The surface covered by the binder lay on an anti-sigma factor antagonist from Frankia. It consisted mainly of a helix bearing both charged and aliphatic side chains, together with neighboring strands and loops.

Target sequence: MEPSVRVEVIGREAIVVHPVGDIDYSSLDPLREALLDARVAGVRDIVVDLAQVSFLDSQGLAVILFAHQRQRSAGGRLALRNLNEDAYRLLHVTNLTSVIEVDHGSAAAASGLATRRGA

The binder was an antibody Fv with a heavy chain (HC) and a light chain (LC).

Starting sequences: VH: QVQLQQSGAELVRPGTSVKVSCKASGYDFTEYKIQWIKQRPGQGLEWIGVIYPGDGDTDYNANFKGKATLTADKSSSIVYMQLSSLTSDDSAVYFCARTRGPFANYLQYWGQGTTLTVSS VL: DVVMTQTPLSLPVSLGDQASISCSSSQSFDLDDGIYYLHWYLQKPGQSPKLLIYKNSKRASGVPDRFSGSGSGTYFTLKISRVEAEDLGVYFCSQGWGNSITFGGGTKLEIK

Modelled complex:
Amino acid sequence: MEPSVRVEVIGREAIVVHPVGDIDYSSLDPLREALLDARVAGVRDIVVDLAQVSFLDSQGLAVILFAHQRQRSAGGRLALRNLNEDAYRLLHVTNLTSVIEVDHGSAAAASGLATRRGA
Amino acid sequence: QVQLQQSGAELVRPGTSVKVSCKASGYDFTEYKIQWIKQRPGQGLEWIGVIYPGDGDTDYNANFKGKATLTADKSSSIVYMQLSSLTSDDSAVYFCARTRGPFANYLQYWGQGTTLTVSS
Amino acid sequence: DVVMTQTPLSLPVSLGDQASISCSSSQSFDLDDGIYYLHWYLQKPGQSPKLLIYKNSKRASGVPDRFSGSGSGTYFTLKISRVEAEDLGVYFCSQGWGNSITFGGGTKLEIK
Repeated sequence: MEPSVRVEVIGREAIVVHPVGDIDYSSLDPLREALLDARVAGVRDIVVDLAQVSFLDSQGLAVILFAHQRQRSAGGRLALRNLNEDAYRLLHVTNLTSVIEVDHGSAAAASGLATRRGA
Repeated sequence: QVQLQQSGAELVRPGTSVKVSCKASGYDFTEYKIQWIKQRPGQGLEWIGVIYPGDGDTDYNANFKGKATLTADKSSSIVYMQLSSLTSDDSAVYFCARTRGPFANYLQYWGQGTTLTVSS
Repeated sequence: DVVMTQTPLSLPVSLGDQASISCSSSQSFDLDDGIYYLHWYLQKPGQSPKLLIYKNSKRASGVPDRFSGSGSGTYFTLKISRVEAEDLGVYFCSQGWGNSITFGGGTKLEIK
């Protein structure tokens, strides 16, 4: 599948970015450009939705981390959604599970999977 | 094909108001912001303001606050610009334009322009 | 606010010449990765502006490779390697931050 990025507008200051396919050294440019365009346009809140991502390597993760830092320094945020096991593992081995917020969405977050130990 | 089709030329008197339309087609109207640009005869381009058609939110160049009002009709995919209290300084060509990406600030698609003449 | 200055105001050329148009900005954008949000438009007589170059060096769809953009910081240049009749008109640079867009004053490319 050819790499691409779809942007879903939530409001004037919030978007969801949907990368598609592989995100690696040879294919990360569409994602990097979408995140930069959003920052220049003044978007404060970004969710990167990984549901359609086939593969994410350390180069792709670095693009997301740089965008996270950029959003945070501007008073906004960047969060990830729909991470698969490989993406969680990549965040874990890079010691970033406590740095990058994971957004579960309003309906999905109500399931009780996210926060309670007694579940 | 993305297209922006503007309403026709207007000849109006000073002190009145005018409403110019921009009909969008060929894309999801609610996903892209629409910009408005003024060009006086023989002069450069001046940004008027922007509208987000999805929720109707707007932002304006300070020089056009109180002069221009942008609205959108989602059911017809039309953006409107109303100019009030017209003077000869408002005589210009007015363009609507859409960005390349949903939040880009560079304008890929332009309407054909609407000429406004304010004549006493 | 950002002020953008174009030089020259008028650039007479012969067909086949190389042309160079400059744009300077009163303010540098603080981008860490070398990407500059400086754009170029061409407006032919009686027509709407058309996007030529975006993000300093990227050609818009259908724009011939004789058009190239370069520059950094506050100073940017549009070059046309071999001017053709269809290239005549007024060239504008622009920048924007947030919702606002600022345009340069324009450079008219015309026949000697």

Numbering runs sequentially along each chain, and residues without an HC or LC label belong to the target. All structures and binding changes came from computation rather than measurement.

## Trial 1: HC P102D, LC Y37V

These edits replaced a proline in CDR-H3 and a tyrosine in CDR-L1. Their original contacts were unknown because the starting design could not be placed reliably on the target. Our calculations indicated that the pair was roughly neutral toward complex formation, and it was not kept. Placement remained uncertain.

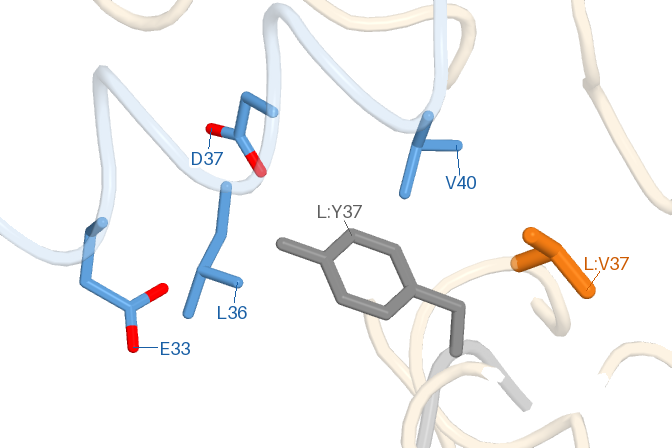
LC Y37V near Leu36, Asp37 and Val40, with the old side chain gray, the new one orange and target residues blue. Dashes in these pictures mark polar contacts in a single prediction; the text follows the consensus of the predictions, so the two can differ.

## Trial 2: HC F103K, LC D32L

An aromatic CDR-H3 residue became cationic and an acidic CDR-L1 residue became hydrophobic; neither had known partners. The predicted hold on the target loosened. No dependable binding geometry emerged to explain why.

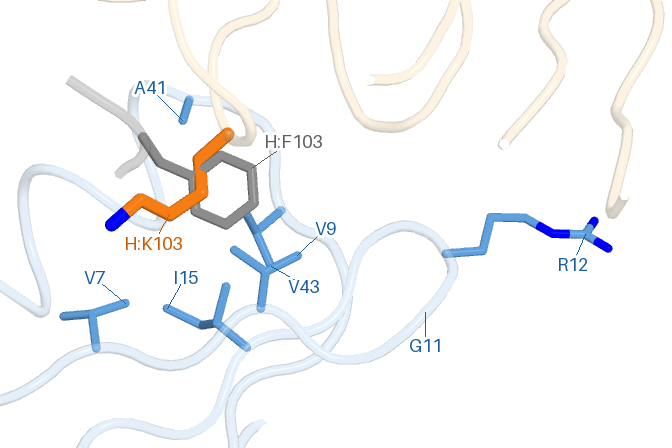
HC F103K near Val7, Arg12, Ile15 and Val43.

## Trial 3: HC F103L, LC W97G

Two aromatic residues with unresolved contacts shrank, to leucine in CDR-H3 and glycine in CDR-L3. With both installed, the design was expected to be an about equivalent binder, so the starting design remained the current lead. The variant could, however, be placed. HC Leu103 rested against Val7, Ile15, Asp37 and Ala38, between strands and helix, while LC Gly97 grazed Val40.

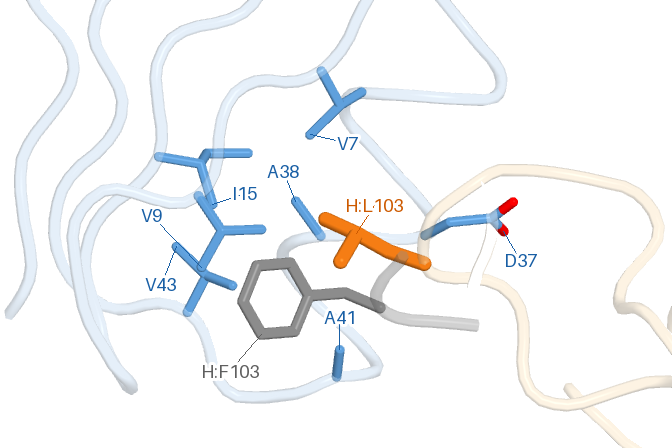
HC F103L near Val7, Ile15, Asp37 and Ala38.

## Trial 4: HC Y52L, HC A104T, LC Y37R

These edits removed tyrosines from CDR-H2 and CDR-L1 and put a branched polar residue in CDR-H3, all at positions without assigned contacts. Calculations indicated that the combination disfavored complex formation. Without a trustworthy structure, the cause remained open.

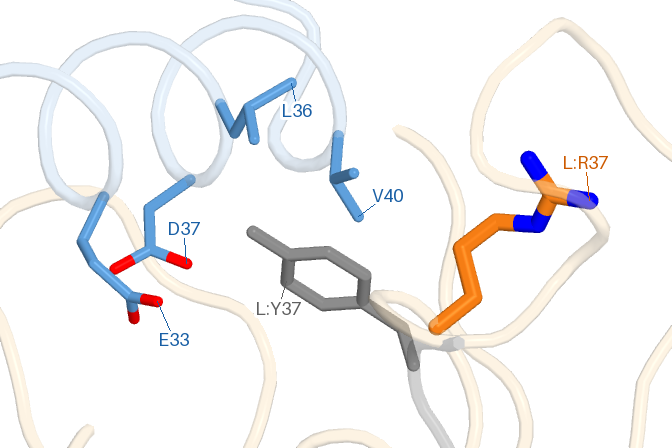
LC Y37R near Glu33, Leu36, Asp37 and Val40.

## Trial 5: LC L31R, LC I35T, LC Y37H

Three CDR-L1 residues, whose partners were undetermined, became more polar. The modelled grip on the target weakened. Loss of hydrophobic surface may have contributed, but no reliable complex was available to support that inference.

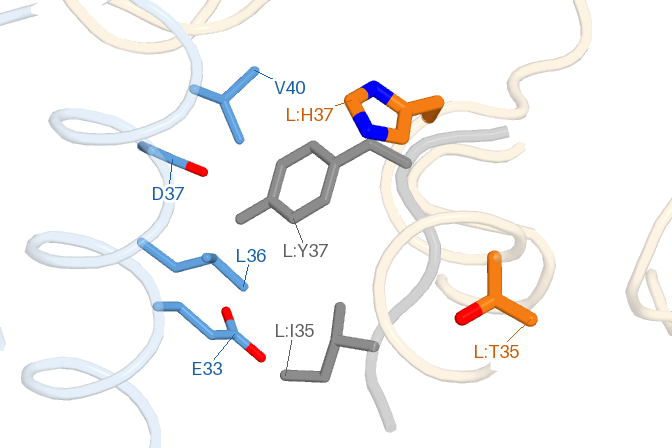
LC Y37H and LC I35T near Glu33, Leu36, Asp37 and Val40.

## Trial 6: LC D32E, LC W97H

A CDR-L1 acid was lengthened and the CDR-L3 tryptophan became a smaller ring, again with no prior contacts known. The result was predicted to be an inferior binder. Its orientation was too uncertain to interpret, and the starting design was still the current lead.

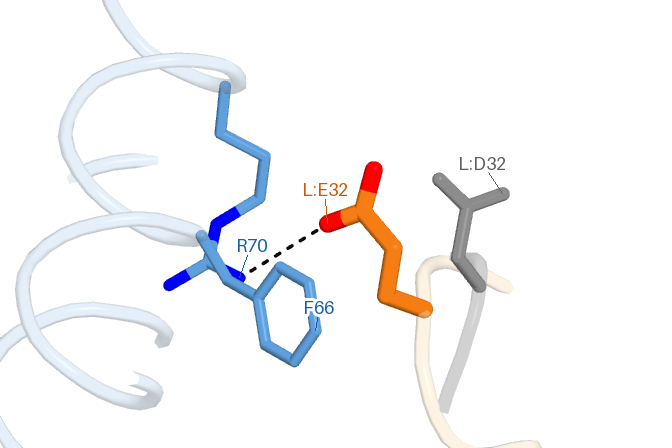
LC D32E near Phe66 and Arg70.

## Trial 7: HC F103L, LC L31Y, LC W97Q

The CDR-H3 leucine returned, with a tyrosine in CDR-L1 and a glutamine in CDR-L3, replacing residues of unknown contacts. Our calculations indicated that these edits favored complex formation, and the variant became the current lead.

HC Leu103 nestled among Ile15, Ala38 and Val43, a nonpolar patch suited to an aliphatic side chain. LC Tyr31 lay against Arg39 and Val40, and LC Gln97 brushed Val40. Because HC F103L had also appeared in the neutral third trial, the LC edits probably mattered, perhaps through the broad tyrosine ring covering the helix.

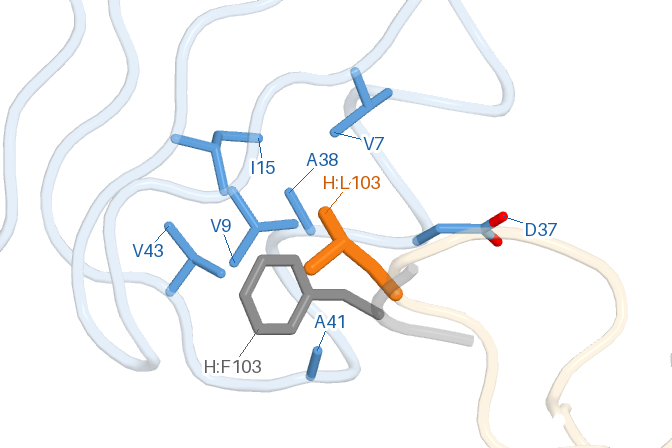
HC F103L near Ile15, Ala38 and Val43.

## Trial 8: HC D57E, LC K58N

HC Asp57 in CDR-H2 formed a salt bridge with Arg12, whereas LC Lys58 in CDR-L2 had no consistent partner. With both replaced, the computed hold loosened.

HC Glu57 made only marginal contact with Arg12, and LC Asn58 found no steady partner. LC Tyr37 also lost its contact with Leu36 and its hydrogen bond to Asp37. The longer acid likely kept the needed charge but misplaced it, although the two edits were not tested separately.

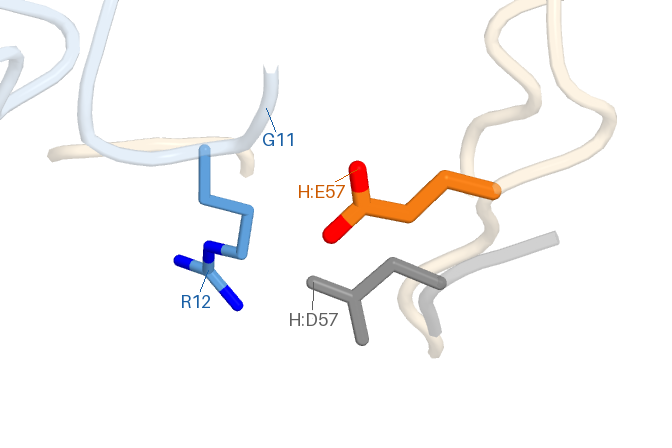
HC D57E near Gly11 and Arg12.

## Trial 9: HC L103K, HC Y106F, LC Q97S

HC Leu103 occupied the patch of Ile15, Ala38 and Val43. HC Tyr106 lightly touched Glu33 and Asp37, as LC Gln97 did Val40. With the three edits installed, the design was predicted to be a far inferior binder and could no longer be positioned reliably. The cost of burying a lysine charge among nonpolar residues was the likeliest cause, though the other edits may have added to it.

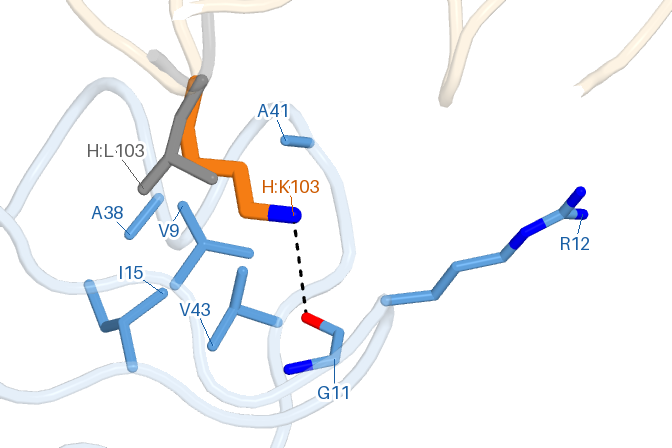
HC L103K near Ile15, Ala38, Ala41 and Val43.

## Trial 10: LC Y31M, LC I35L

In CDR-L1, LC Tyr31 covered Arg39 and Val40, and LC Ile35 met Leu36. Calculations indicated that replacing them disfavored complex formation. The binding geometry became uncertain. Since both replacements were hydrophobic, side-chain shape probably mattered along this helix.

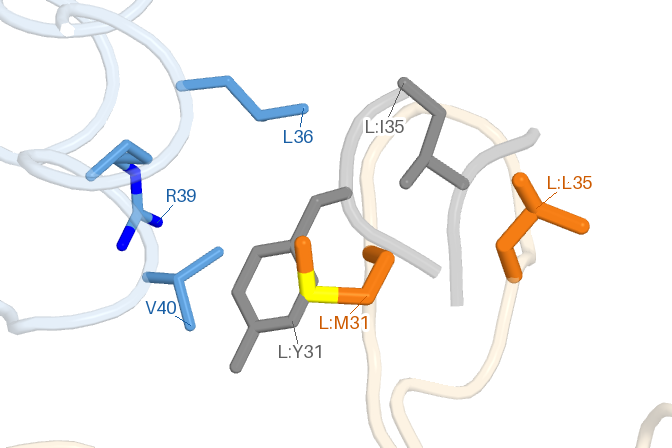
LC Y31M and LC I35L near Leu36, Arg39 and Val40.

## Trial 11: HC A104P, LC D32E

HC Ala104 in CDR-H3 had no persistent contact, and LC Asp32 only skimmed Phe66 and Arg70. With these edits the predicted hold tightened, and both entered the current lead.

HC Pro104 pressed against Asp37, while LC Glu32 lay along Arg32 and Leu36 and formed a salt bridge with Arg32. Proline may have stiffened the loop, and glutamate may have supplied extra reach. LC D32E had been part of an unfavorable pair in trial 6, so any benefit from it either depended on context or had been masked there.

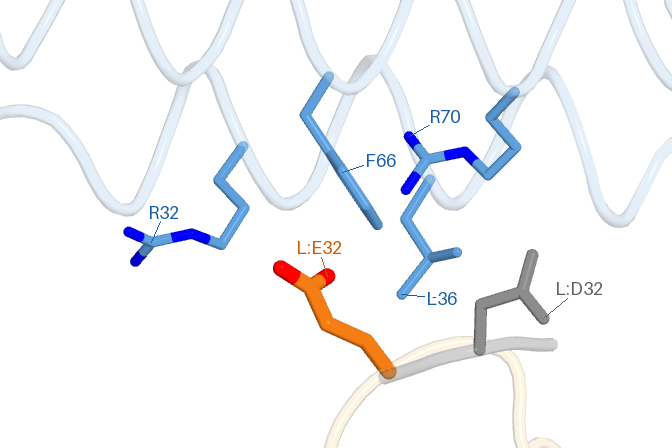
LC D32E near Arg32, Leu36, Phe66 and Arg70.

## Trial 12: HC P104K, LC G98L

HC Pro104 contacted Asp37, and LC Gly98 in CDR-L3 shared a backbone-to-backbone hydrogen bond with Val40. The edited design was expected to be a much poorer binder.

HC Lys104 nevertheless formed salt bridges with Glu33 and Asp37, and LC Leu98 kept the hydrogen bond while reaching Gly42. Packing was lost between HC Pro102 and Val7 and between LC Glu32 and Arg32. Proline and glycine may have supported loop shapes worth more than the added contacts.

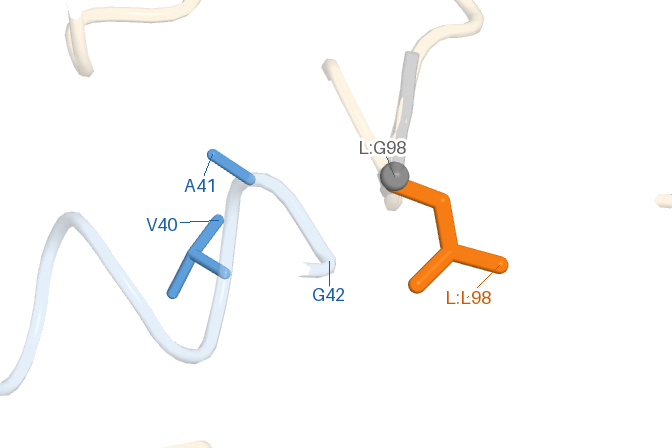
LC G98L near Val40, Ala41 and Gly42.

## Trial 13: LC F29L, LC K58R

LC Phe29 in CDR-L1 made no stable target contact, while LC Lys58 by now formed a salt bridge with Glu33. Our calculations indicated that the pair of edits favored complex formation, and both were carried forward.

LC Arg58 preserved the bridge, and LC Leu29 likewise had no steady partner. LC Ile35 gained contact with Glu33, but LC Glu32 left Arg32 and LC Tyr37 lost a hydrogen bond to the Asp37 backbone. These contacts did not readily explain the gain.

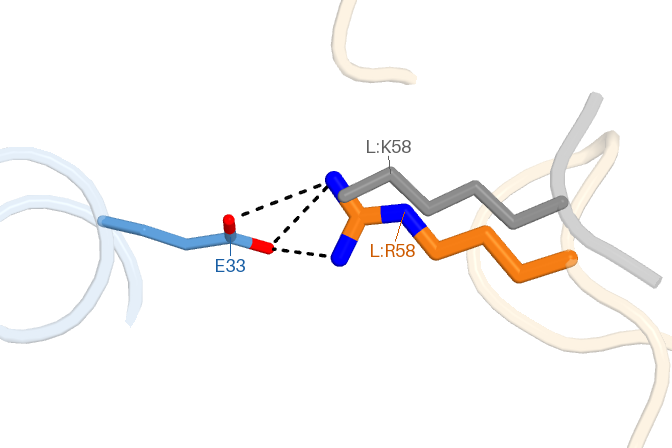
LC K58R near Glu33.

## Trial 14: HC K33F, HC P102L

HC Lys33 in CDR-H1 just reached Ala41, and HC Pro102 sat against Val7. With the two hydrophobic replacements, the modelled hold slackened.

HC Phe33 met Val9 and Arg12, and HC Leu102 spanned Val7 and Val9. HC Tyr52 gained a hydrogen bond to the Val9 backbone but lost its packing with Arg12, which also lost its hydrogen bond to the HC Thr58 backbone. The added bulk may have disturbed CDR-H2 around this arginine.

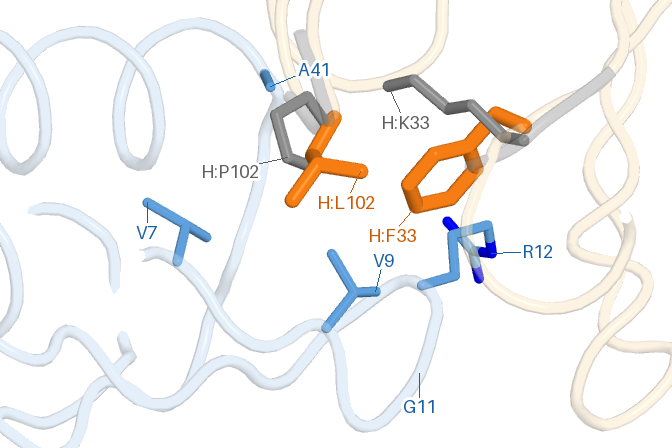
HC P102L and HC K33F near Val7, Val9, Arg12 and Ala41.

## Trial 15: LC G96Y, LC G98N

Two CDR-L3 glycines received side chains. LC Gly96 had grazed Val40, and LC Gly98 had hydrogen-bonded to its backbone. The variant was predicted to be a far inferior binder.

Both contacts persisted, and LC Tyr37 regained its bond to the Asp37 backbone, but HC Tyr52 lost its packing with Val9 and Gly11. The glycines plausibly permitted a close fit whose disruption spread across the interface.

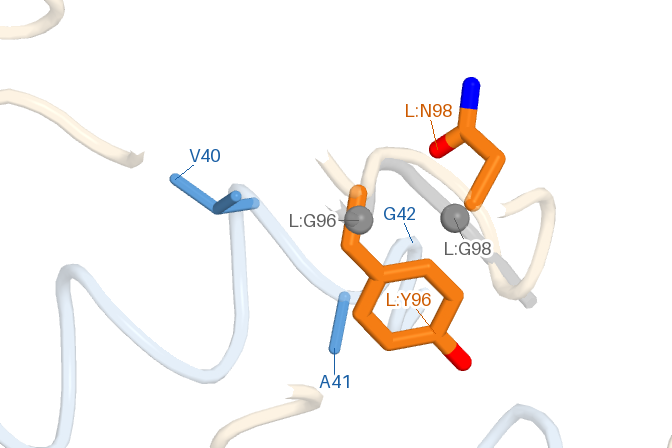
LC G98N and LC G96Y near Val40, Ala41 and Gly42.

## Final design and interface preferences

The best design came from trial 13 and carried HC F103L and A104P with LC F29L, L31Y, D32E, K58R and W97Q. It was predicted to bind far better than the starting design, although confidence in its interface was only moderate.

Final sequences: VH: QVQLQQSGAELVRPGTSVKVSCKASGYDFTEYKIQWIKQRPGQGLEWIGVIYPGDGDTDYNANFKGKATLTADKSSSIVYMQLSSLTSDDSAVYFCARTRGPLPNYLQYWGQGTTLTVSS VL: DVVMTQTPLSLPVSLGDQASISCSSSQSLDYEDGIYYLHWYLQKPGQSPKLLIYKNSRRASGVPDRFSGSGSGTYFTLKISRVEAEDLGVYFCSQGQGNSITFGGGTKLEIK

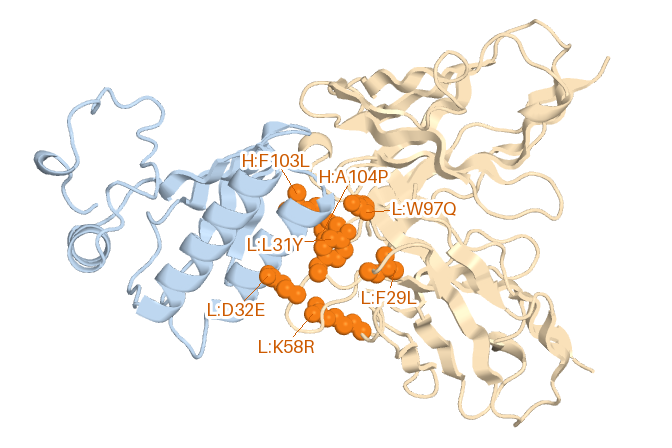
The final complex, with the target pale blue, the binder pale orange and side chains that differ from the start as orange spheres.

The predictions favored a nonpolar center, with HC Leu103 between the strands and helix, flanked by HC Pro102 on Val7 and HC Pro104 on Asp37. Aromatic LC Tyr31 and LC Tyr37, with branched LC Ile35, covered the helix around Leu36 and Val40, and LC Gly98 bonded to the Val40 backbone.

Complementary charges surrounded this center. The short acid HC Asp57 paired with Arg12, supported by HC Tyr52, HC Thr58 and HC Asp59. LC Glu32 now paired with Arg70 and LC Asp33 with Arg32, while basic LC Lys55 engaged Glu33 and Asp37 and LC Arg58 engaged Glu33.

Because edits were always combined, preferences at single positions remained inferences. With that limit, the predictions argued against lysine at HC 103, a longer acid at HC 57, replacement of the CDR-L3 glycines, and new contacts gained at the expense of the CDR-H3 prolines or the interactions around Arg12.